Side-chain choices for an antibody against phosphoribosyl-ATP pyrophosphatase

How does one antibody meet acidic side chains, basic side chains, aromatic rings and exposed loop backbone all at once? That is the problem posed by this site on phosphoribosyl-ATP pyrophosphatase from Pyrodictiaceae. The structures here are computed, and each substitution's effect is inferred from the predicted interface, with nothing measured.

Target sequence: MSTTLGFLDHLYKVVLDRIKNPRPGSYTATIAKQGLPFAVKKVLEESGELGIELLVGSRQRVVEEAADLLYHLLVALALKGVDVKDVAKELVKRHESRTR

Starting antibody Fv: VH: EVQLVQSGAEVKKPGASVKVSCKASGYRFTKYYMHWVRQAPGQGLEWIGYIDLDFGQITYARKFQGRVTMTADTSTSTVYMELSSLRSEDTAVYYCARANFHSPQVLEYWGQGTLVTVSS VL: DVQVTQSPSSLSASVGDRVTITCRSSQSLLDSAGIQVLSWYLHKPGKAPQLLIYEASNRASGVPDRFSGSGSGTDFTLTISSLQPEDFATYYCQQDLTGTITFGQGTKVEIK

Backbone model:
């Protein structure tokens, strides 16, 4: 399995499947069952936890909290119907407009 | 580093209860699942159940429904498994095992095991 | 209930041998995301079980290259390419298709 950010597209597809095909004990399915407002709350919570680790935590703790944030972001995007690739396209667009 | 340290061996009589503890360290306790698995002498591995420490969801294997209780104490990062109405066939080594929320049934880290002996 | 059955129940082998253990499921272990929800564990007396393989073919961290997993659907294989003295143990497959766990009955690998 790739260790690059390209893995996020794969992870988004897994997240989307777990939302569509919920099963008992699934963490993603539990968030999805509660709905988009709850998923947003999780994003905000993990963002705050990452902020703390960036200020006072170890490198390893920062990596862990950043991964938690990215995961919950993917869940929220999936619930809103926003593909992670569209986020990437927006960043490419902004980069290309700077080079004009 | 991840560590799961279990309570010591227990000797019990039939009809009694036993409560085994599993103290976790080296990670965010409430962001993971904790499973319990046992192995009776001469037998294979047998799954007992899990507790989701984030959402508090608990699932027991059908065989143990009604006899097992799993609890957690977040202040001490400890999970407990209590088995009641003990029988001689409950003699086994009991293990706690951690799974992450991405793969909640993949048991990546295990405690050292706790021998529970049920004899008259 | 999803059941998994291992074959053989036991085997005798020498250091350096290639060992193959099979696990058969009562129903397909391919989940809706395309993941084969089958794991393999090693267990030695007096020690905790050790995760070897997850998702049918992925080696867990720190597991030597001689261990490999393969298979899909209902039929899965654990292969040890060149058996080492530390590999004499009992091996278990595990399924988790419906969110609950069942283990195979185990395969004991003994020194010949």
């Amino acid at each position: 399995m790739s260790t690059t950010l390209g893995f996020l597209d794969h992870l988004y597809k897994v997240v989307l499947d777990r939302i569509k095909n919920p099963r008992p004990g699934s963490y993603t399915a539990t968030i999805a069952k509660q709905g988009l407002p709850f998923a947003v709350k999780k994003v905000l919570e993990e963002s705050g936890e990452l902020g703390i680790e960036l200020l006072v935590g170890s490198r390893q703790r920062v990596v862990e909290e950043a991964a938690d944030l990215l995961y919950h972001l993917l869940v929220a995007l999936a619930l809103k119907g926003v593909d992670v690739k569209d986020v990437a396209k927006e960043l490419v667009k902004r980069h290309e407009s700077r080079t004009r | 580093e991840v560590q799961l340290v279990q309570s010591g061996a227990e000797v019990k009589k039939p009809g009694a209860s036993v409560k085994v503890s599993c103290k976790a360290s080296g990670y965010r306790f409430t962001k993971y699942y904790m499973h319990w698995v046992r192995q009776a002498p001469g037998q294979g591995l047998e799954w007992i159940g899990y507790i989701d420490l984030d959402f508090g969801q608990i699932t027991y294997a059908r065989k143990f429904q009604g006899r097992v209780t799993m609890t957690a104490d977040t202040s001490t990062s400890t999970v407990y498994m209590e088995l009641s109405s003990l029988r001689s066939e409950d003699t086994a080594v009991y293990y706690c095992a951690r799974a992450n929320f991405h793969s909640p049934q993949v048991l990546e880290y295990w405690g050292q095991g706790t021998l529970v002996t049920v004899s008259s | 209930d999803v059941q998994v059955t291992q074959s053989p129940s036991s085997l005798s082998a020498s250091v350096g041998d290639r060992v193959t253990i099979t696990c058969r499921s009562s129903q397909s272990l391919l989940d809706s995301a395309g993941i084969q929800v089958l794991s393999w564990y090693l267990h030695k007396p007096g020690k905790a079980p050790q995760l070897l393989i997850y998702e049918a073919s992925n080696r867990a961290s720190g597991v030597p290259d001689r261990f490999s997993g393969s298979g899909s659907g209902t039929d899965f294989t654990l292969t040890i390419s060149s058996l080492q003295p530390e590999d004499f143990a009992t091996y278990y497959c595990q399924q988790d298709l419906t969110g609950t766990i069942t283990f195979g009955q185990g395969t004991k690998v003994e020194i010949k």

Antibody residues carry H: for the heavy chain or L: for the light chain, and target residues have no prefix. Numbering runs sequentially along each chain. Each round is compared with the baseline, the best design so far, and its substitutions are carried forward only if they improve on it.

Round 1. Problem: H:Phe55 in CDR-H2 rests against Tyr27, Thr30, Ile31 and Phe38. Is H:Phe55→Tyr bad news for binding? Solution: Yes, the prediction is far worse. The variant has no reliable pose from which to read contacts, but the added hydroxyl may be unwelcome on this largely nonpolar patch.

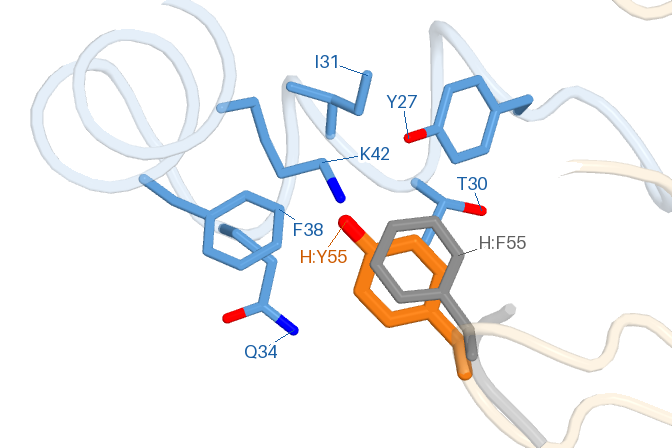
H:Phe55→Tyr near Tyr27, Thr30, Ile31 and Phe38, with the old side chain gray, the new one orange and target residues blue. The close-ups each come from a single predicted structure, whose polar contacts are dashed; the description keeps to bonds found in a majority of the models.

Round 2. Problem: L:Ala33 in CDR-L1 touches Asp17 and hydrogen-bonds to it through its own backbone, while L:Thr98 in CDR-L3 grazes Pro24. What would you expect from L:Ala33→Ser/L:Thr98→Asp? Solution: Expect weaker binding. The serine keeps the backbone bond, touches Val14 and hydrogen-bonds to Arg18, while the aspartate still only grazes Pro24. These contacts do not explain the decline, and neither substitution can be blamed alone.

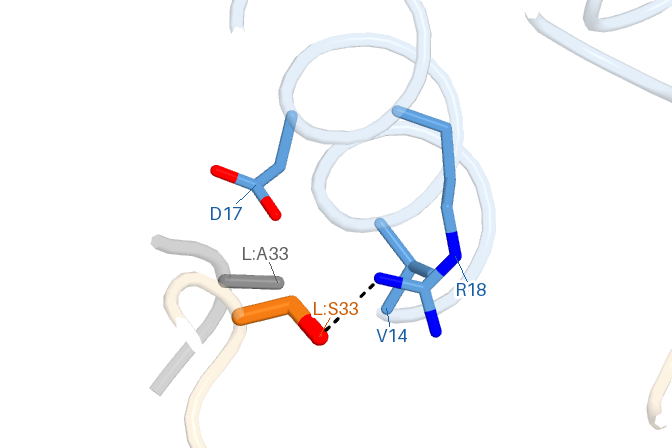
L:Ala33→Ser beside Val14, Asp17 and Arg18.

Round 3. Problem: H:Phe101 in CDR-H3 lies against Tyr27 and Tyr71. Choose one label for H:Phe101→Met: beneficial, detrimental or neutral. Solution: Beneficial, by prediction, and this becomes the baseline. Methionine keeps both tyrosines and also reaches His72, while H:Tyr50 gains packing and a hydrogen bond at the Gly25 backbone. A flexible nonpolar chain may settle among these rings more easily than a rigid phenyl group.

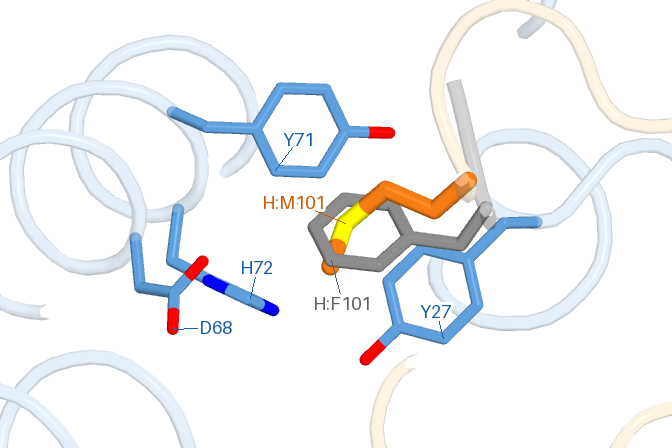
H:Phe101→Met among Tyr27, Tyr71 and His72.

Round 4. Problem: H:Lys31 in CDR-H1 forms salt bridges with Glu46, Glu49 and Asp68, and L:Ala33 holds its backbone bond to Asp17. What happens to binding in the H:Lys31→Arg/L:Ala33→Asn variant? Solution: Predicted binding falls sharply. No dependable pose emerges, so the cause is unclear. Preserving the positive charge is not enough for this pair, and either larger side chain could be a poor fit.

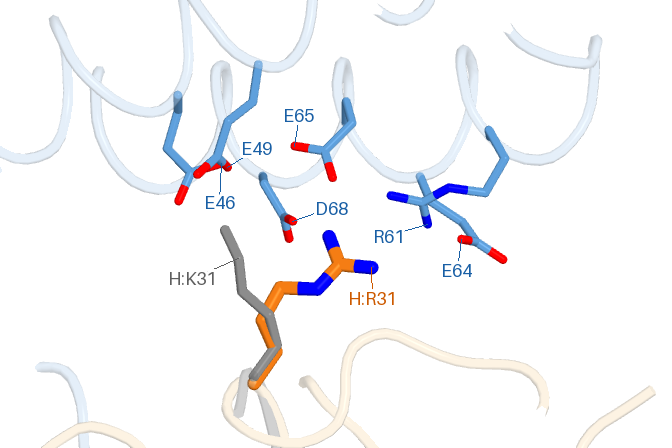
H:Lys31→Arg, laid onto the earlier design's pose, near Glu46, Glu49, Glu65 and Asp68.

Round 5. Problem: H:Tyr33 in CDR-H1 leans on Tyr27 and hydrogen-bonds to the backbone of Gly25 and Tyr27, while L:Asp31 in CDR-L1 pairs with Arg18 and Arg23. How does H:Tyr33→Asn/L:Asp31→Asn affect recognition of the target? Solution: Predicted recognition suffers greatly, and the antibody cannot be placed with confidence. Asparagine may be too short to replace the tyrosine, and it lacks the aspartate's charge, but this round cannot separate the two effects.

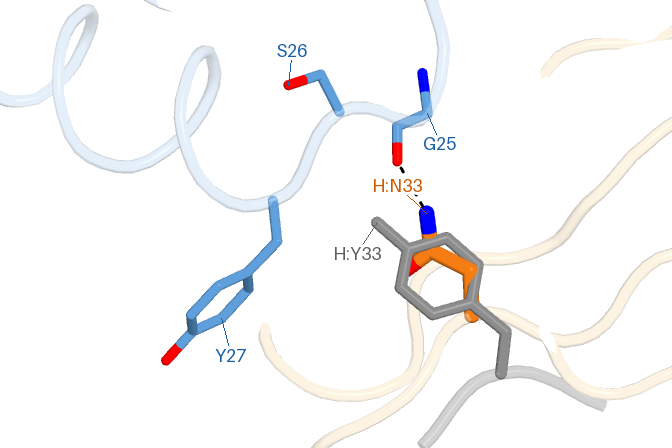
H:Tyr33→Asn beside Gly25, Ser26 and Tyr27.

Round 6. Problem: With H:Met101 now present, H:Phe55 still contacts Tyr27, Thr30, Ile31 and Phe38. How would H:Phe55→Tyr change the interaction on this baseline? Solution: It is predicted to weaken it. Tyrosine touches Thr30 and Gln34 and hydrogen-bonds to the latter, but gives up Tyr27, Ile31 and Phe38. Finding a partner for the hydroxyl seems to cost more in nonpolar packing than it returns.

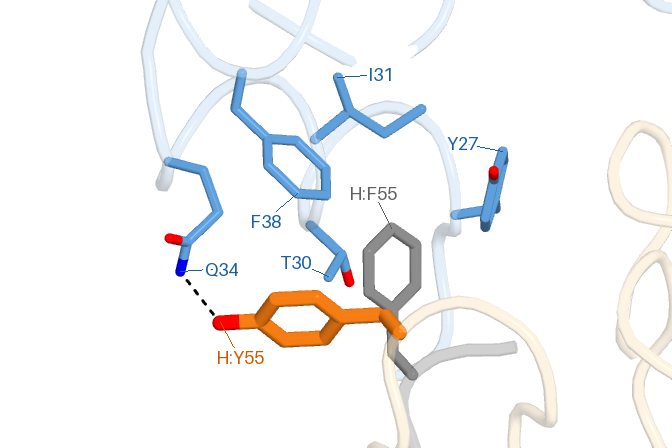
H:Phe55→Tyr with Tyr27, Thr30, Ile31, Gln34 and Phe38.

Round 7. Problem: H:Lys31 pairs with Glu46, Glu49 and Asp68, and L:Ile35 in CDR-L1 sits against Val14. Is H:Lys31→Ser/L:Ile35→Ala bad news for binding? Solution: Yes, predicted binding is much weaker, and the pose is too uncertain to interpret. Serine cannot form salt bridges and alanine offers less nonpolar surface, so either loss, or both, could be responsible.

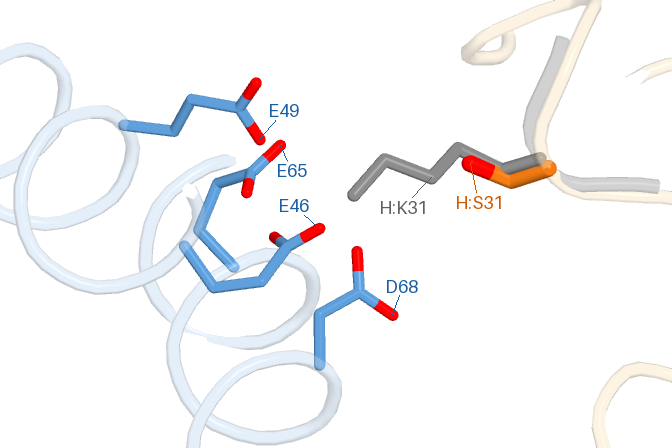
H:Lys31→Ser, laid onto the earlier design's pose, near Glu46, Glu49, Glu65 and Asp68.

Round 8. Problem: H:Lys31 has the same acidic partners, while H:Gln57 in CDR-H2 skims Gly25 and Thr30. What would you expect from H:Lys31→Tyr/H:Gln57→Ile? Solution: Expect weaker binding. Tyrosine contacts Lys42, Glu46, Asp68 and His72 and hydrogen-bonds to Glu46, while isoleucine just brushes Thr30. H:Arg28 gains a salt bridge to Glu46 and escapes the like charge of Arg61. These gains may not repay the lysine's lost salt bridges, although the isoleucine could also contribute.

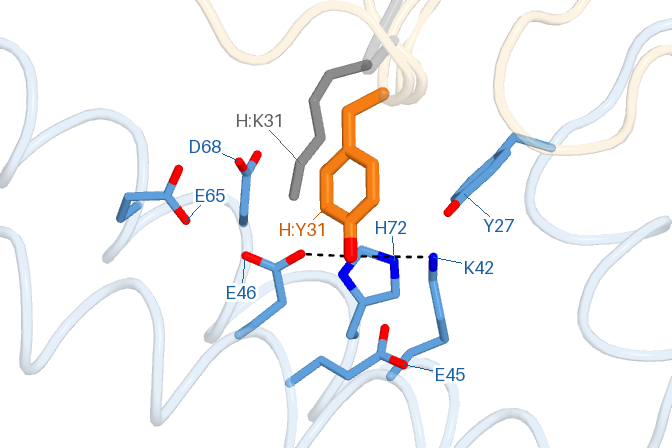
H:Lys31→Tyr among Lys42, Glu46, Asp68 and His72.

Round 9. Problem: L:Ser32 in CDR-L1 hydrogen-bonds to Asp17 and touches Asn21. Is L:Ser32→Gly beneficial, detrimental or neutral? Solution: Detrimental, as computed. Glycine hardly reaches Asp17, the backbone bond from L:Ala33 disappears, and L:Asp31 comes close to the like-charged Asp17, although L:Ile35 gains contact with His10. The serine probably helps hold this loop in register, which flexible glycine would do less well.

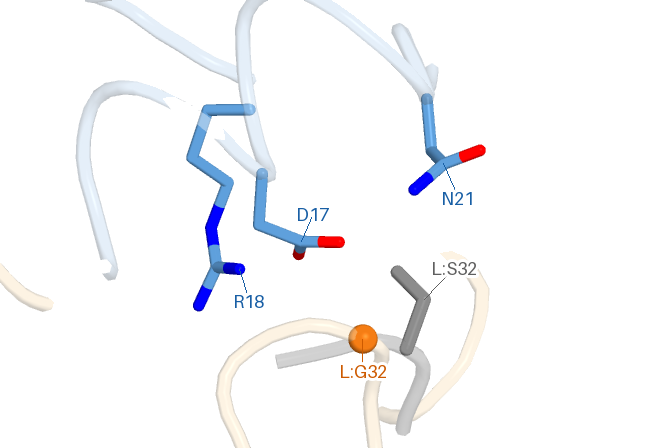
L:Ser32→Gly beside Asp17, Arg18 and Asn21.

Round 10. Problem: H:Phe55 covers Tyr27, Thr30, Ile31 and Phe38. What happens to binding in the H:Phe55→Leu variant? Solution: Predicted binding goes up, and this becomes the baseline. Leucine retains Tyr27, Thr30 and Phe38 but loses Ile31, so added contact does not explain the gain. Taken with the tyrosine results, it suggests that this patch prefers a compact, wholly nonpolar side chain.

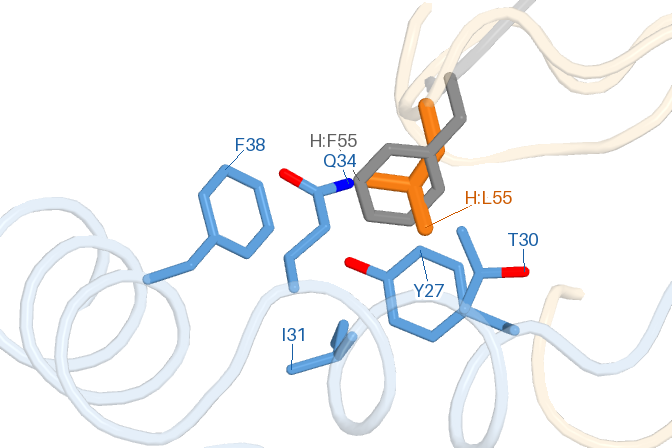
H:Phe55→Leu near Tyr27, Thr30, Ile31 and Phe38.

Round 11. Problem: H:His102 in CDR-H3 rests on Tyr71. What does H:His102→Phe do to recognition? Solution: Predicted recognition looks essentially the same, so the baseline stands. Phenylalanine also rests on Tyr71, suggesting that this contact does not depend on histidine's ring nitrogens.

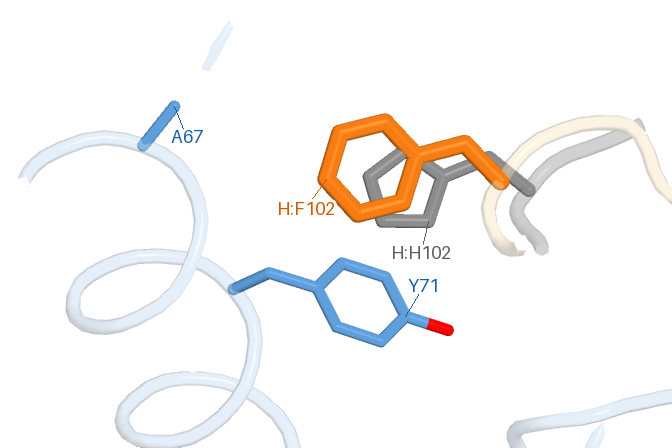
H:His102→Phe beside Ala67 and Tyr71.

Round 12. Problem: H:Asp52 in CDR-H2 makes only glancing contact with Tyr27. How would H:Asp52→Val change the interaction? Solution: It weakens the modelled interaction. Valine finds no steady partner and H:Asp54 loses its packing against Tyr27, though H:Arg28 gains packing with Glu49 and H:His102 with Leu11. The aspartate may matter by shaping its own loop and positioning H:Asp54.

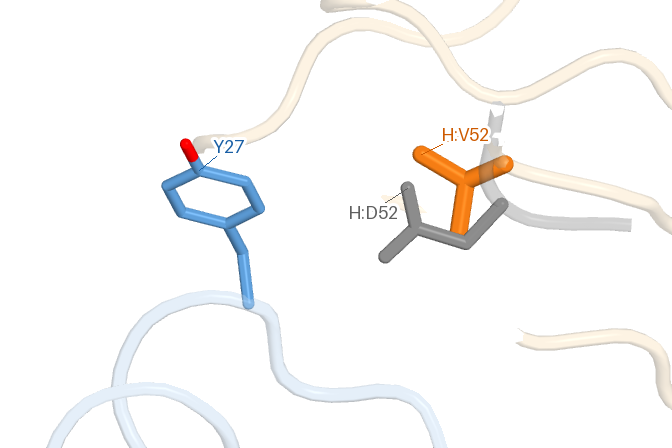
H:Asp52→Val near Tyr27.

Round 13. Problem: In CDR-H3, H:His102 contacts Tyr71, and H:Gln105 scarcely reaches Arg23 and Gly25. Is H:His102→Leu/H:Gln105→Phe bad news for binding? Solution: No, the prediction is good news, and both substitutions enter the baseline. Leucine keeps the Tyr71 contact and phenylalanine settles against Gly25, although the hydrogen bonds from H:Tyr50 to Gly25 and from the L:Leu97 backbone to Arg23 are lost. Glycine leaves backbone exposed for a ring to cover, which may help, but the credit belongs to the pair.

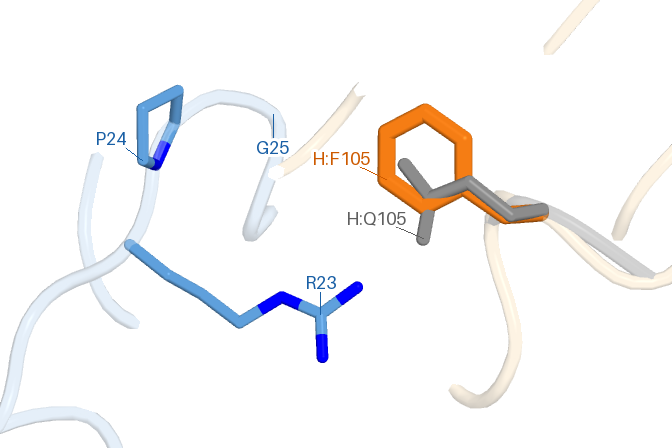
H:Gln105→Phe beside Arg23, Pro24 and Gly25.

Round 14. Problem: H:Tyr33 lies against Tyr27 and hydrogen-bonds to the backbone there and at Gly25. What would you expect from H:Tyr33→Arg? Solution: Expect weaker binding. Arginine keeps the Gly25 bond but loses both interactions with Tyr27, and H:Gln57 loses its packing against Gly25. Tyrosine probably suits this spot because it supplies a ring and a well-placed hydroxyl together.

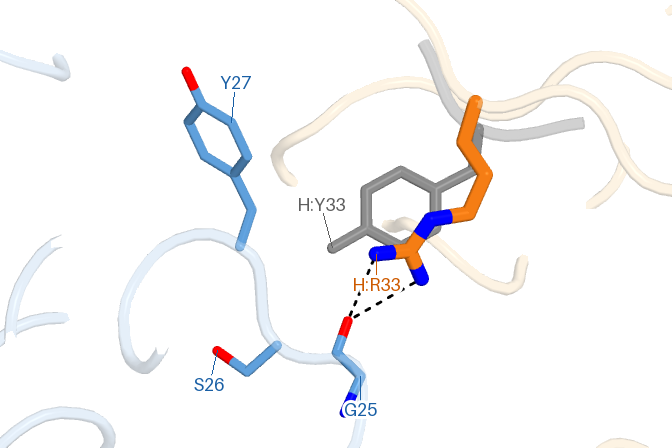
H:Tyr33→Arg beside Gly25, Ser26 and Tyr27.

Round 15. Problem: H:Asp54 in CDR-H2 touches and hydrogen-bonds to Tyr27 and forms a salt bridge with Lys42. Which label fits H:Asp54→Trp: beneficial, detrimental or neutral? Solution: Neutral, by prediction, so the aspartate stays. Tryptophan trades the polar bonds for packing against Tyr27, Asp68 and His72. Meanwhile H:Met101 loses His72, and L:Leu97 regains its backbone bond to Arg23. The gains and losses appear to cancel.

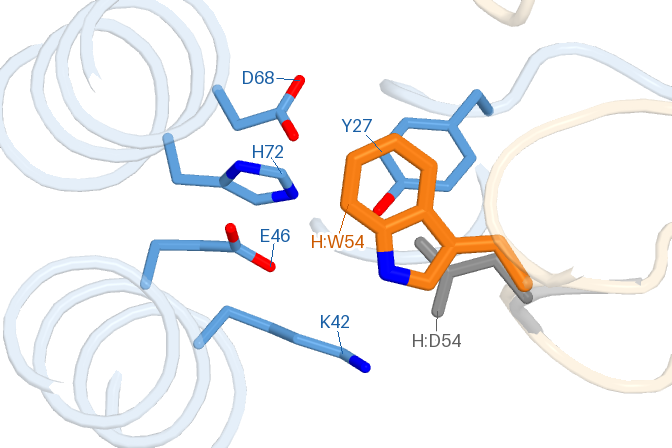
H:Asp54→Trp among Tyr27, Lys42, Asp68 and His72.

Round 16. Problem: H:Tyr50 in CDR-H2 now only brushes Gly25. What happens to binding with H:Tyr50→Ile? Solution: Predicted binding drops steeply. Isoleucine makes no lasting target contact, H:Gln57 and H:Phe105 lose their packing against Gly25, and L:Asp31 loses its salt bridge to Arg23. Such scattered losses suggest that the tyrosine supports the antibody surface around this target loop.

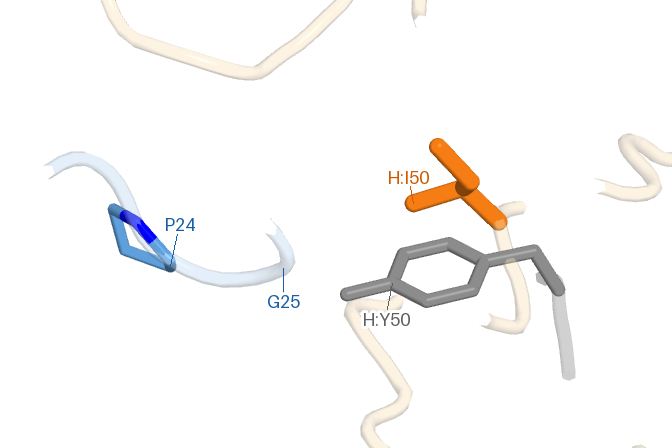
H:Tyr50→Ile near Pro24 and Gly25.

Round 17. Problem: L:Leu97 in CDR-L3 has marginal contact with Arg23. How well does the L:Leu97→Phe variant recognise the target? Solution: About as well as the baseline, in the prediction, so the leucine stays. Phenylalanine is just as marginal beside Arg23, and its larger surface apparently finds nothing useful to cover.

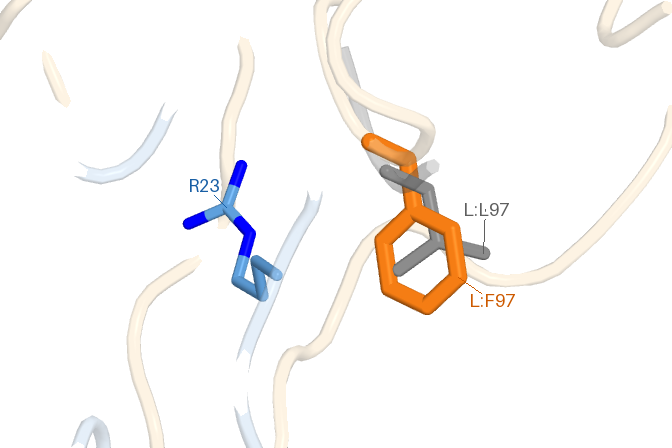
L:Leu97→Phe beside Arg23.

Round 18. Problem: H:Tyr50 still sits at the edge of Gly25. How would H:Tyr50→Ala change the interaction? Solution: It is predicted to weaken it, though less severely than isoleucine does. Alanine has no steady target contact, and the direct contacts hardly explain the result. Both replacements may remove a supporting ring, with the branched isoleucine perhaps also disturbing its neighbours.

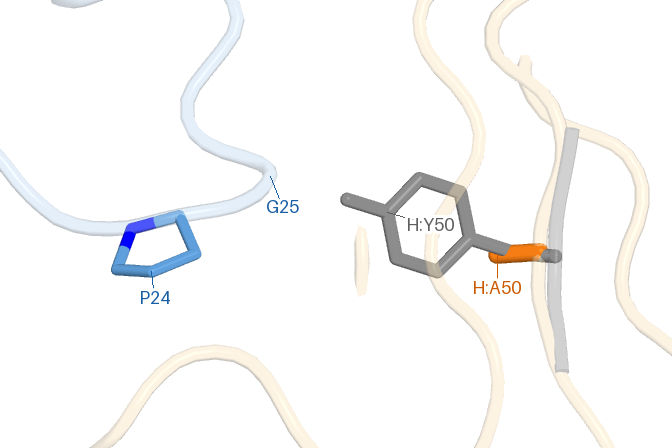
H:Tyr50→Ala near Pro24 and Gly25.

The best design overall is the baseline from round 13, carrying H:Phe55→Leu/H:Phe101→Met/H:His102→Leu/H:Gln105→Phe. Its predicted interface is confident and ranks far above that of the starting antibody.

Final antibody Fv: VH: EVQLVQSGAEVKKPGASVKVSCKASGYRFTKYYMHWVRQAPGQGLEWIGYIDLDLGQITYARKFQGRVTMTADTSTSTVYMELSSLRSEDTAVYYCARANMLSPFVLEYWGQGTLVTVSS VL: DVQVTQSPSSLSASVGDRVTITCRSSQSLLDSAGIQVLSWYLHKPGKAPQLLIYEASNRASGVPDRFSGSGSGTDFTLTISSLQPEDFATYYCQQDLTGTITFGQGTKVEIK

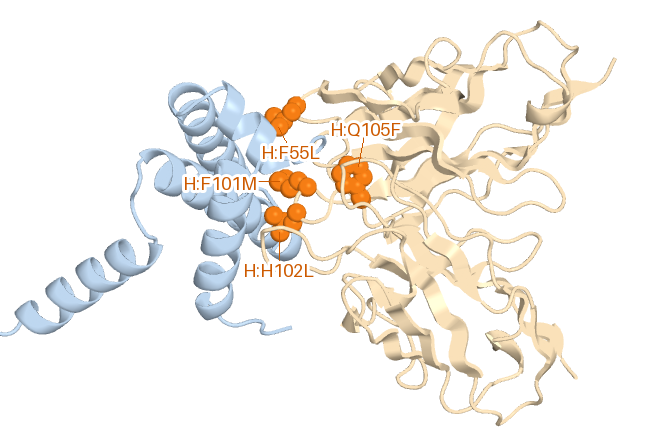
The whole final complex, with the target pale blue, the antibody pale orange and side chains that differ from the start as orange spheres.

What, then, does this target want? The predictions favor aliphatic side chains against its aromatic rings: H:Leu55 on Tyr27, Thr30 and Phe38, and H:Met101 among Tyr27, Tyr71 and His72. They also favor, as a pair, H:Leu102 on Tyr71 and H:Phe105 on Gly25. The backbone around Gly25 and Tyr27 is best served by the ring and hydroxyl of H:Tyr33, and Asp17 by the small hydrogen-bond donor L:Ser32.

Around these, the favored design matches charges. H:Arg28 and H:Lys31 face the acidic patch of Glu46, Glu49, Glu65 and Asp68, L:Asp31 meets Arg18 and Arg23, and L:Asp96 also meets Arg23, although no round isolates any of these charges. There appears to be room for tryptophan at H:Asp54 and phenylalanine at L:Leu97, without gain. The predictions argue against tyrosine in place of H:Leu55, glycine in place of L:Ser32, and the aliphatic replacements tried at H:Tyr50 and H:Asp52, two residues that hardly meet the target yet seem to position others that do.